# Designing a helical minibinder for a YkgJ family cysteine cluster protein

The site on this target, a YkgJ family cysteine cluster protein from Calditrichota, poses a problem of mixed chemistry. Basic and acidic side chains lie close to an exposed tyrosine and a leucine. A binder has to cover nonpolar surface without stranding the charges around it, and any polar group it buries needs a partner to replace the water it loses.

Target sequence, possibly one domain of the full protein: MGEWKSDHSGVPIQENHGICLNFMKEKFYQHGLQFECTGCGNCCSNNEGYVEISEEEAVAIANFLKISEAEFLKEYVTGSKDHRWELSSQPNGDCIFLQDNRCQVYPVRPLQCRTFPFWKENLKSAYRWKLLAGECPGINQGKWHSREEIEAMLKLSD

Starting binder, 65 residues: QMSLREIMRSGLRELRRRNLSPSEAREFARRVTRRLRREADEQGISEEEEQAVHERFERELREIL

Co-folded model of the target and the binder:
């Protein structure tokens, strides 16, 4: 990226190369992206992903399940670091809340799950988004999300 | 410390060597793709280089399947 550069002739940058905006970089998602969860359960069955939750999220989920926070931490949390807790996994590696290919706490799912797919690593490039479509049937389907909505979700998931 | 190309080649060798069912082979290939993505992030690989490796993997995978 960088500053405005002349072409190899040394002449200052011209309008017809256009775009002093070369350094502003357009996001591939500048006109929005489609995504709608289909309830497939694939993101909950990812053996290589871990879900971290805050204390506030733990309270919300515990209330939804009608159990105490202490019971929740004992039954559903494996560990903690930096004031965040890691949700437990089933023996096969599935998220603890996955049953019958459905998230049992969907209405109160953690922020990490609510902001999917709009994470930094998925939005790094158009090709990353394309790869994600191979794993999640809701990618490029359903609701349209504006650039502004996408960036708000990205900020929350950071 | 494997490069993305080395990871890809190792995965292709395993797919050719192992007598996997079609469904098992697709799952193994998805794991290779996830590993390539993860390693590209960890090693700071450019979008262009990562894409080139994924495209080559997909092309060679079609020859195996």
């Amino acid at each position: 990226m960088g500053e405005w550069k002349s072409d190899h002739s040394g002449v200052p940058i011209q309008e017809n190369h256009g775009i002093c905006l070369n350094f502003m970089k357009e996001k591939f998602y500048q006109h929005g992206l489609q995504f709608e969860c289909t309830g497939c359960g694939n993101c909950c069955s990812n053996n290589e992903g871990y879900v971290e939750i805050s204390e506030e999220e733990a309270v919300a989920i515990a209330n939804f399940l009608k159990i105490s926070e202490a019971e929740f931490l004992k039954e559903y949390v494996t560990g903690s670091k930096d004031h965040r807790w890691e949700l437990s996994s089933q023996p096969n590696g599935d998220c603890i809340f996955l049953q019958d290919n459905r998230c049992q706490v969907y209405p109160v799912r953690p922020l990490q799950c609510r902001t999917f797919p709009f994470w930094k690593e998925n939005l790094k490039s158009a090709y990353r988004w394309k790869l994600l479509a191979g794993e999640c049937p809701g990618i490029n389907q359903g609701k349209w999300h504006s650039r502004e909505e996408i960036e708000a979700m990205l900020k929350l998931s950071d | 410390q494997m490069s993305l190309r080395e990871i890809m080649r190792s995965g292709l060798r395993e797919l050719r060597r192992r007598n996997l069912s079609p469904s098992e082979a697709r799952e193994f290939a998805r794991r290779v793709t996830r590993r390539l993505r993860r390693e590209a992030d960890e090693q700071g690989i450019s979008e262009e280089e990562e894409q080139a490796v994924h495209e080559r993997f997909e092309r060679e995978l079609r020859e195996i399947l």

All structures here are computed, and each change in binding is a prediction that no measurement has confirmed.

The starting binder meets the target with helices 2 and 3. Each step mutates the incumbent, the best design so far, and is compared with it. Mutations are always in the binder.

## The end of helix 2

Step 1. For A40→M together with I45→M, the predicted outcome is a large loss of affinity. A40, on helix 2, only grazes target R128, and I45, in the following loop, makes no lasting target contact. The variant cannot be placed reliably on the target. The methionines may disturb the turn between the helices, but the contacts offer no explanation, and neither mutation can be singled out.

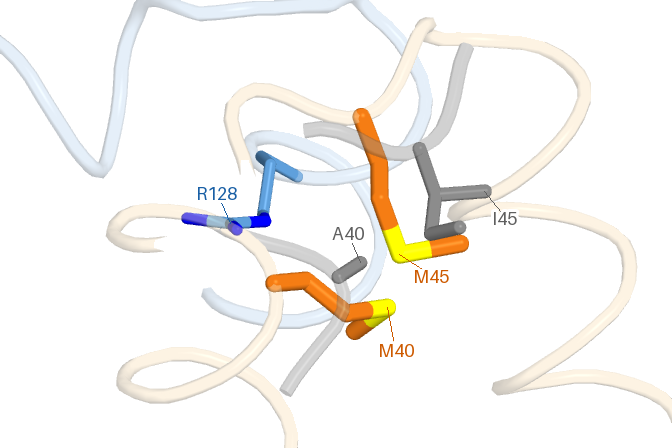
A40→M and I45→M near target R128, with old side chains in gray, new ones in orange and target residues in blue, as in all close-ups. Each close-up shows one of several predicted models, with close polar atoms joined by dashes; the text follows the consensus of the predictions, so the two can differ.

Step 2. With D41→W, the binder likely ranks below the incumbent. D41, on helix 2, forms salt bridges with target K124 and R128, and no dependable binding geometry emerges with tryptophan. An indole can stack against a cation, but it cannot neutralize one, so the missing carboxylate is a plausible part of the cost.

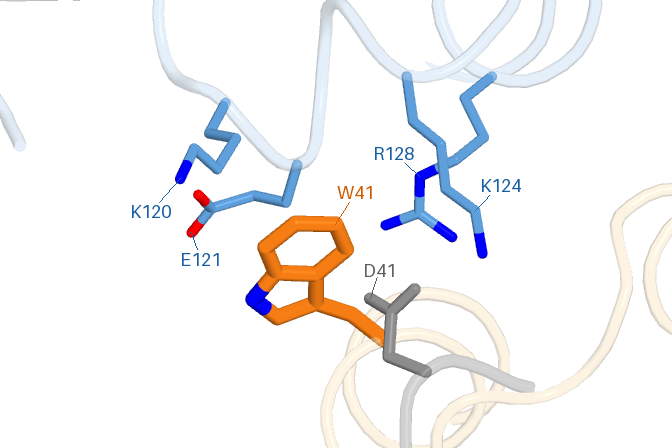
D41→W with target K120, E121, K124 and R128.

## Helix 3 along target S125 and Y127

Step 3. Adding E47→Q and E58→N should make binding weaker. On helix 3, E47 rests against target S125 and E58 hydrogen-bonds to target Y127. Both amides only brush those partners. Asparagine is shorter than glutamate and a weaker acceptor, which may matter at the tyrosine, though the two effects cannot be separated.

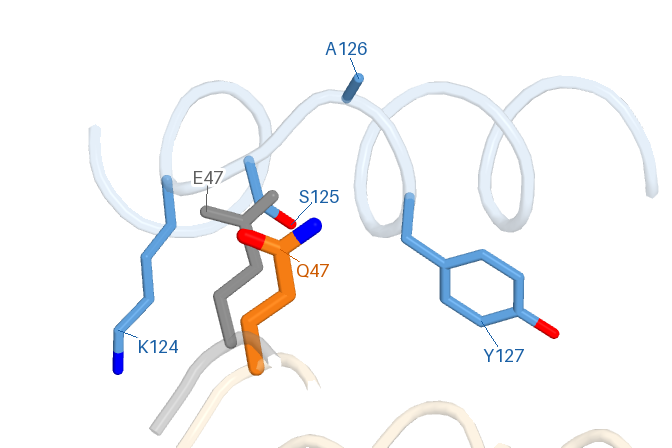
E47→Q with target K124, S125, A126 and Y127.

Step 4. The variant Q51→M has about the same predicted affinity as the incumbent and is not kept. Methionine lies against target Y127 just as glutamine does. Elsewhere, binder R30 meets target E135 and binder E47 trades its packing on target S125 for a hydrogen bond, while binder E55 and E58 lose touch with Y127. The contacts seem to be redistributed without net benefit.

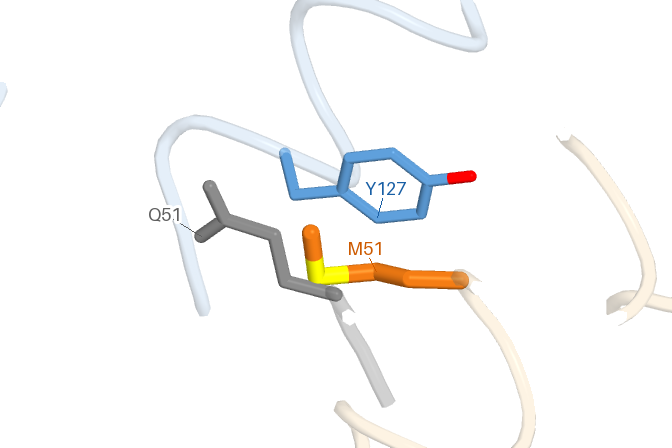
Q51→M with target Y127.

Step 5. The variant combining R38→Y and Q51→L looks, in the model, like a worse binder than the incumbent. R38, on helix 2, normally forms a salt bridge with target E48, which tyrosine cannot do. Branched leucine may also fit target Y127 less easily than glutamine or methionine. The variant's position is uncertain, so either could be responsible.

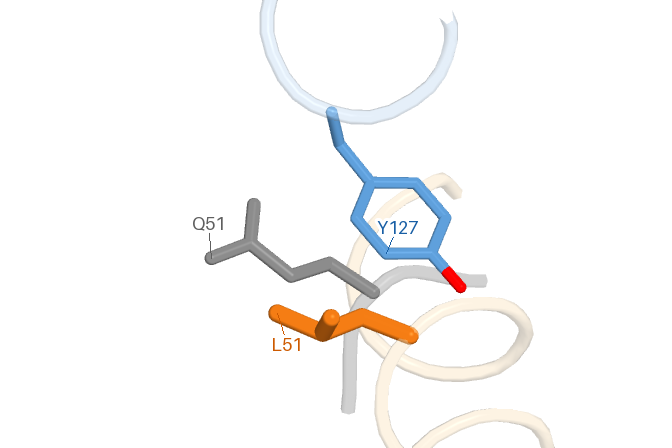
Q51→L with target Y127.

## Helix 2 opposite target E48 and E135

Step 6. For R31→Q, the prediction is essentially no change in affinity, and the incumbent stays. R31 only skims target E48, and glutamine has no consistent contact at all. Lying near an opposite charge apparently counts for little when the side chains hardly meet.

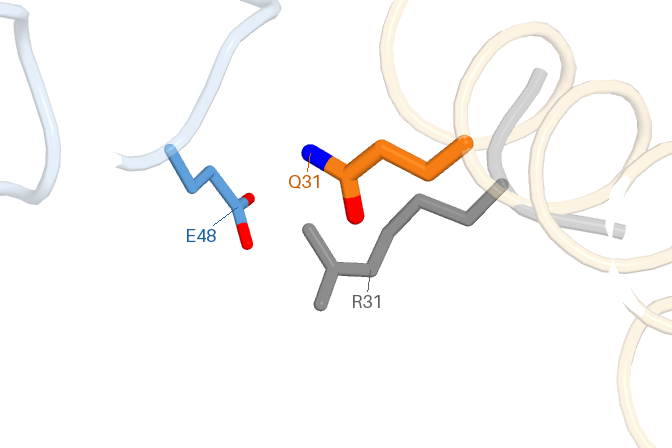
R31→Q with target E48.

Step 7. With R34→L, the binder likely ranks alongside the incumbent, so R34 is retained. Leucine gives up the salt bridge to target E135 and finds no other partner. However, binder R30, one turn away, takes over the bridge, and binder R37 gains a hydrogen bond to target N122. A neighboring arginine seems able to compensate.

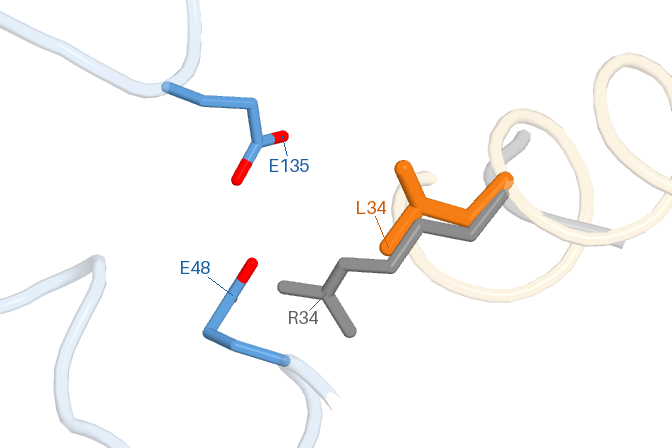
R34→L with target E48 and E135.

## The salt bridges and the Y127/L131 patch

Step 8. Introducing D41→E and E58→D should make binding much weaker. Both mutations preserve charge, but one lengthens the side chain facing target K124 and R128 and the other shortens the one reaching target Y127. The modelled complex is no longer trustworthy. This suggests that carboxylate placement matters at one or both positions.

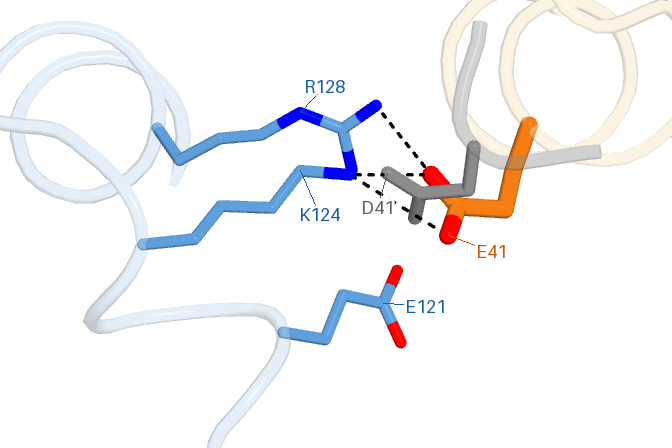
D41→E with target E121, K124 and R128.

Step 9. The variant H54→L shows a predicted loss of affinity. H54, on helix 3, lies against both target Y127 and L131, and the leucine variant has no well-defined placement. Leucine might seem a natural partner for these residues, but a flat imidazole may fit across them better than a branched side chain.

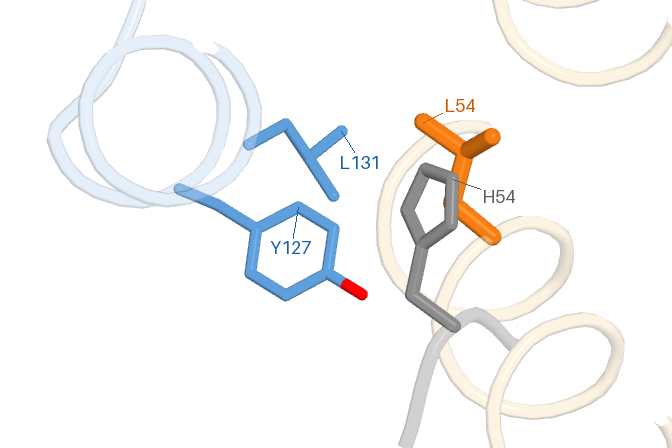
H54→L with target Y127 and L131.

Step 10. The variant with R34→S and R38→E is expected to be a worse binder than the incumbent. It removes the arginines that pair with target E135 and E48, and the model cannot settle on how it binds. Since step 7 tolerates losing R34, repulsion between binder E38 and target E48 is a reasonable suspect, although that mutation is not tested alone.

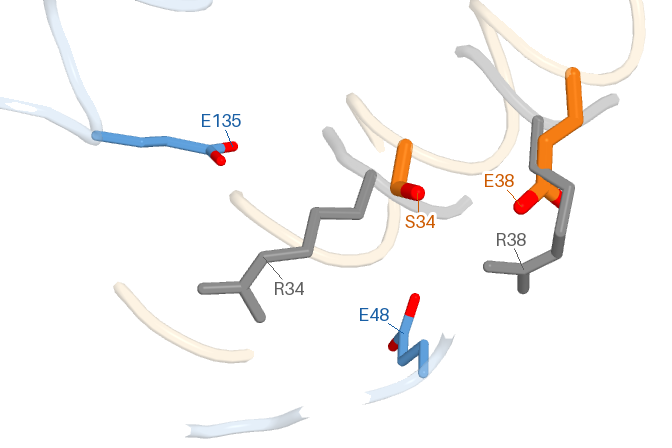
R34→S and R38→E with target E48 and E135.

Step 11. For R38→K with Q51→M, predicted affinity is about unchanged, and neither is kept. Lysine only just reaches target E48, while methionine again lies on target Y127. As in step 4, binder E47 switches to a hydrogen bond with target S125 and binder E55 leaves Y127. The backbone of binder R37 also loses its hydrogen bond to target R128. With steps 5 and 10, this hints that positive charge at 38 matters more than the exact salt bridge.

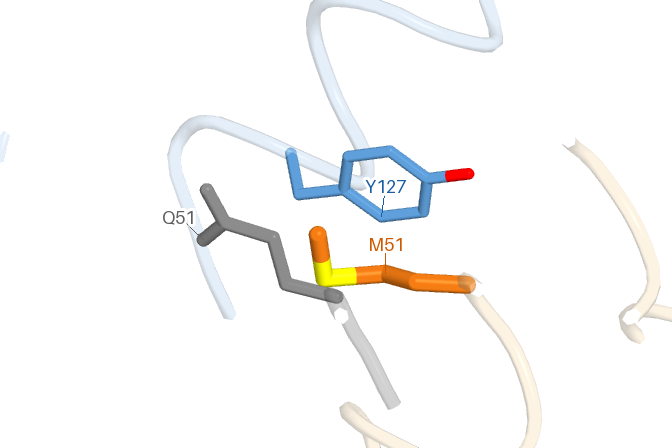
Q51→M with target Y127.

Step 12. With D41→G, the binder likely ranks far below the incumbent. Glycine offers nothing to target K124 and R128, and no credible complex is found. It also tends to destabilize helices, which may add to the cost. Both a bulky residue and a minimal one have now fared worse than aspartate.

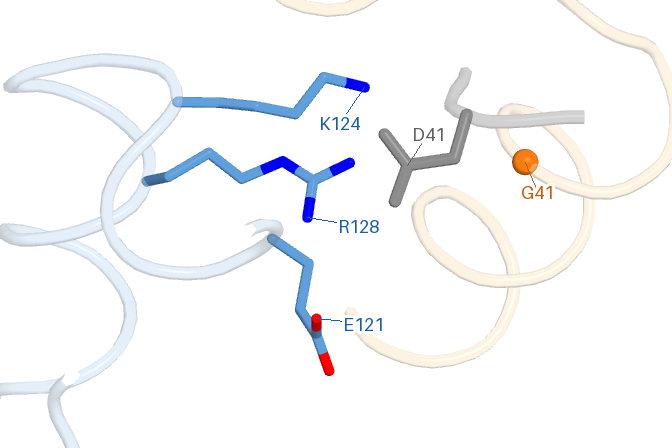
D41→G with target E121, K124 and R128.

Step 13. Combining D41→A with E47→R should weaken binding greatly. Alanine suits a helix but cannot pair with target K124 and R128. Arginine, replacing the glutamate against target S125, brings positive charge toward the same basic region. The binder's placement becomes unreliable, and unfavorable electrostatics from either mutation or both could be the cause.

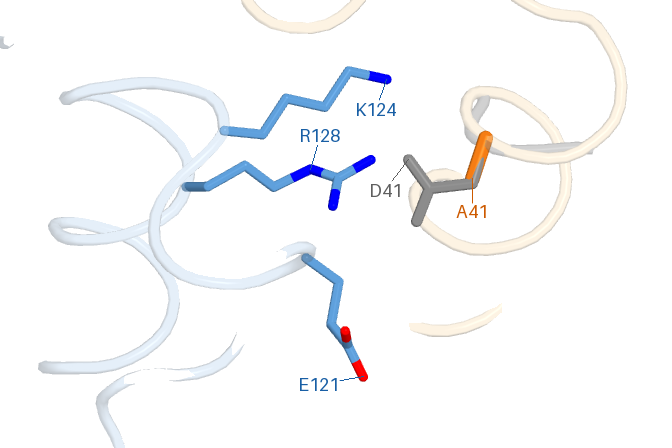
D41→A with target E121, K124 and R128, the variant laid onto the earlier design's pose.

Step 14. The variant carrying I7→V and H54→L has lower predicted affinity. Position 7, on helix 1, stays out of the interface with either residue. This time the leucine can be seen: it keeps contact with target Y127 but not L131. The salt bridge from binder R38 to target E48 and the hydrogen bond from binder E58 to Y127 also disappear. Together with step 9, this supports the idea that histidine spans the patch better.

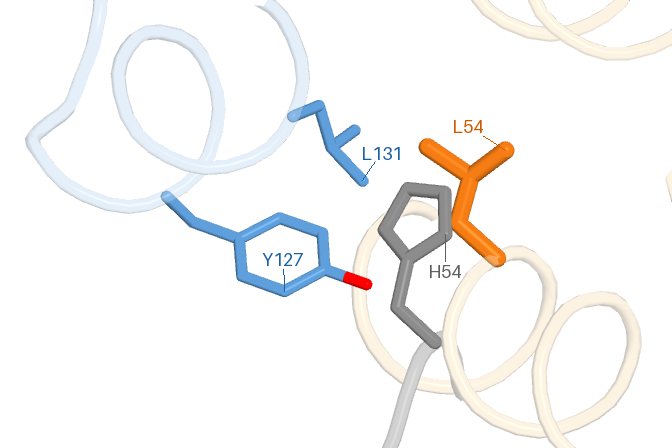
H54→L with target Y127 and L131.

## Around target K124 and R128

Step 15. The E47→N variant looks like a better binder in the prediction, and it becomes the incumbent. Asparagine keeps the contact with target S125 and adds a hydrogen bond to the backbone of target K124. Removing the negative charge is probably not the whole explanation, since glutamine hardly reaches S125 in step 3, albeit alongside another mutation. The shorter side chain seems to put the amide in a better place.

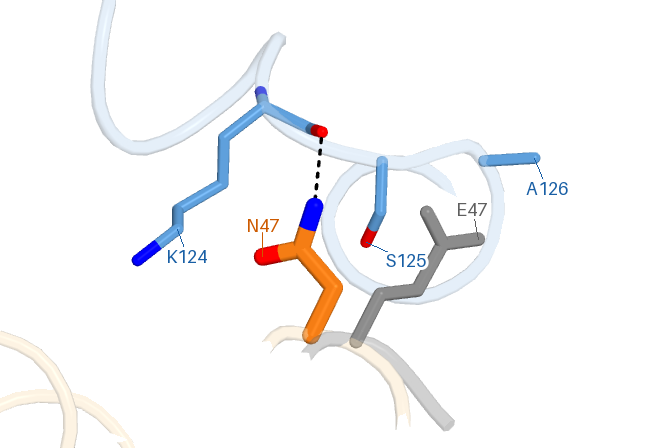
E47→N with target K124, S125 and A126.

Step 16. For R38→W with E50→Q, the predicted result is a large drop in affinity. R38 pairs with target E48, while E50, on helix 3, lies against target R128 and forms a salt bridge with it. Both replacements are uncharged, and no convincing bound arrangement remains. Losing ion pairs on both helices is a likely cause, but their shares are unknown.

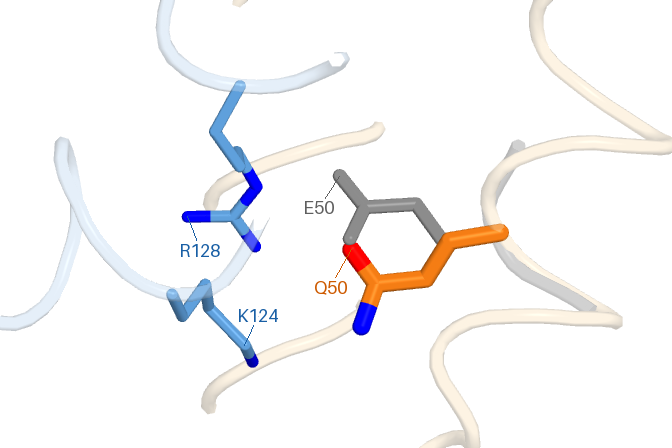
E50→Q with target K124 and R128, the variant laid onto the earlier design's pose.

Step 17. With R37→M added to N47, the binder likely ranks above the incumbent and replaces it. In the N47 design, R37 on helix 2 lies against target R128 and L131 and forms a salt bridge with target E135. Methionine gives up the bridge but keeps the packing and the hydrogen bond from its backbone to R128. The useful part of the arginine may be its nonpolar stem, with its charge a liability so close to R128.

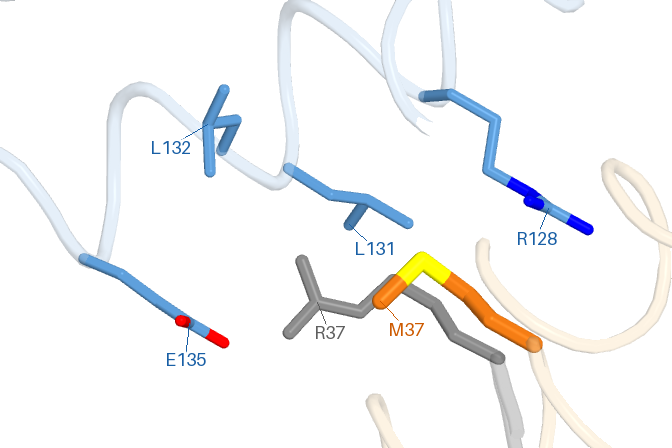
R37→M with target R128, L131, L132 and E135.

Step 18. Adding E27→K and M37→W should make binding tighter, and both are carried forward. E27, on helix 2, has no stable target contact, whereas lysine forms a salt bridge with target D94 and a hydrogen bond to the backbone of target N92. Tryptophan retains the interactions of methionine with target R128 and L131 and extends to target N122. Packing of binder T33 on L131 and of binder N47 on target K124 is lost. Both the added ion pair and the broader ring could help, and this step does not separate them.

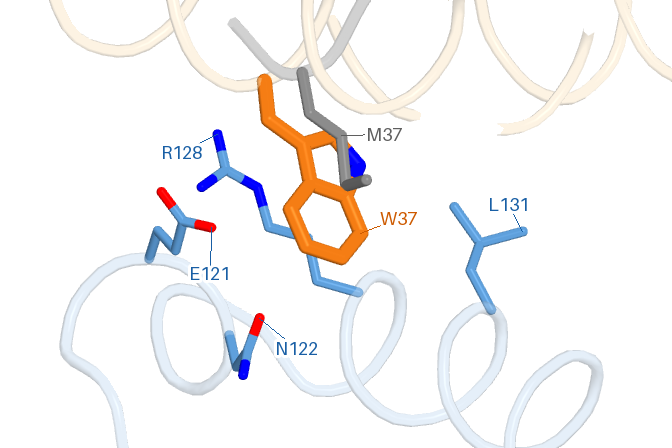
M37→W with target E121, N122, R128 and L131.

Step 19. The variant with D41→E and E50→K shows a large predicted loss of affinity. It lengthens the acid paired with target K124 and R128 and reverses the charge of the other acid paired with R128. Its binding mode is unresolved. Repulsion from lysine is plausible, but D41→E also appears in step 8 and may contribute in both cases.

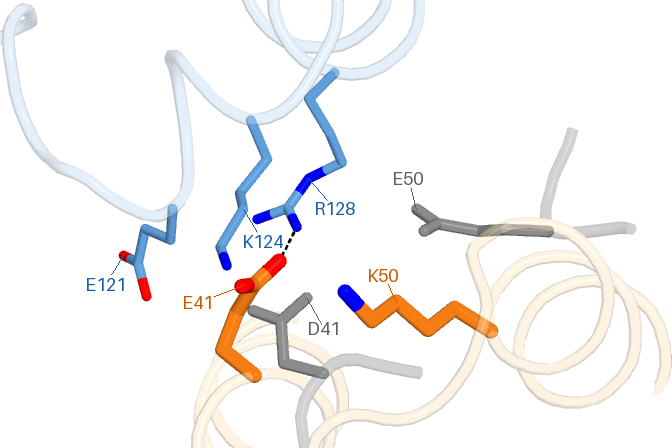
D41→E and E50→K with target E121, K124 and R128.

## The final complex

The best design is the one from step 18, which carries E27→K, R37→W and E47→N relative to the start. It is predicted to bind far better than the starting binder, and its interface is modelled with confidence.

Final sequence: QMSLREIMRSGLRELRRRNLSPSEARKFARRVTRRLWREADEQGISNEEEQAVHERFERELREIL

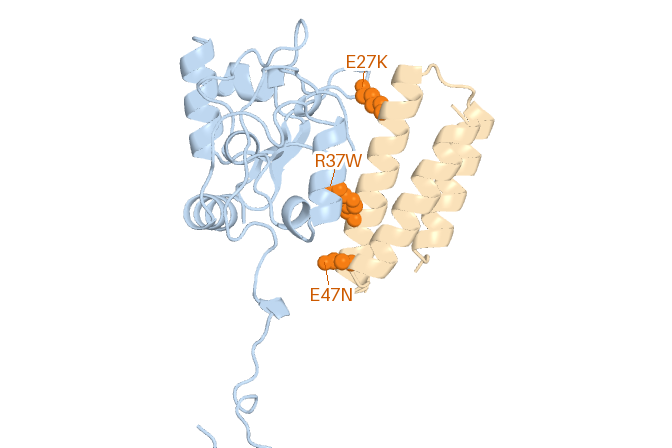
The whole final complex, with the target in pale blue, the binder in pale orange and the side chains that differ from the start as orange spheres.

## What this target wants from a binder

The predictions favor an interface organized around target R128. Binder D41 pairs with it and with target K124, and binder E50 pairs with it from the other helix. Aspartate at 41 is the best-supported requirement, since every variant that changes it fares worse. An acid at 50 also looks worth keeping, though it is only ever changed together with another position.

Beside these charges, the predictions favor a large uncharged side chain at binder position 37 to cover target R128 and L131. Methionine improves on arginine, and tryptophan is part of the best design. Histidine at 54 spans target Y127 and L131, while glutamine or methionine serves at 51. Position 47 favors the short amide of asparagine next to target S125, although its hydrogen bond to the K124 backbone is not seen in the final model.

Along the rest of helix 2, the favored design presents positive charge to the target's acids: K27 to D94, R34 or R30 to E135, and R38 to E48. Individually, positions 31 and 34 tolerate an uncharged residue, and lysine appears acceptable at 38.

The predictions argue against replacing D41 and against leucine at 54. On the weaker evidence of paired mutations, they also disfavor aromatic or acidic residues at 38, positive charge at 47 or 50, shorter side chains at 58, and methionines at both 40 and 45.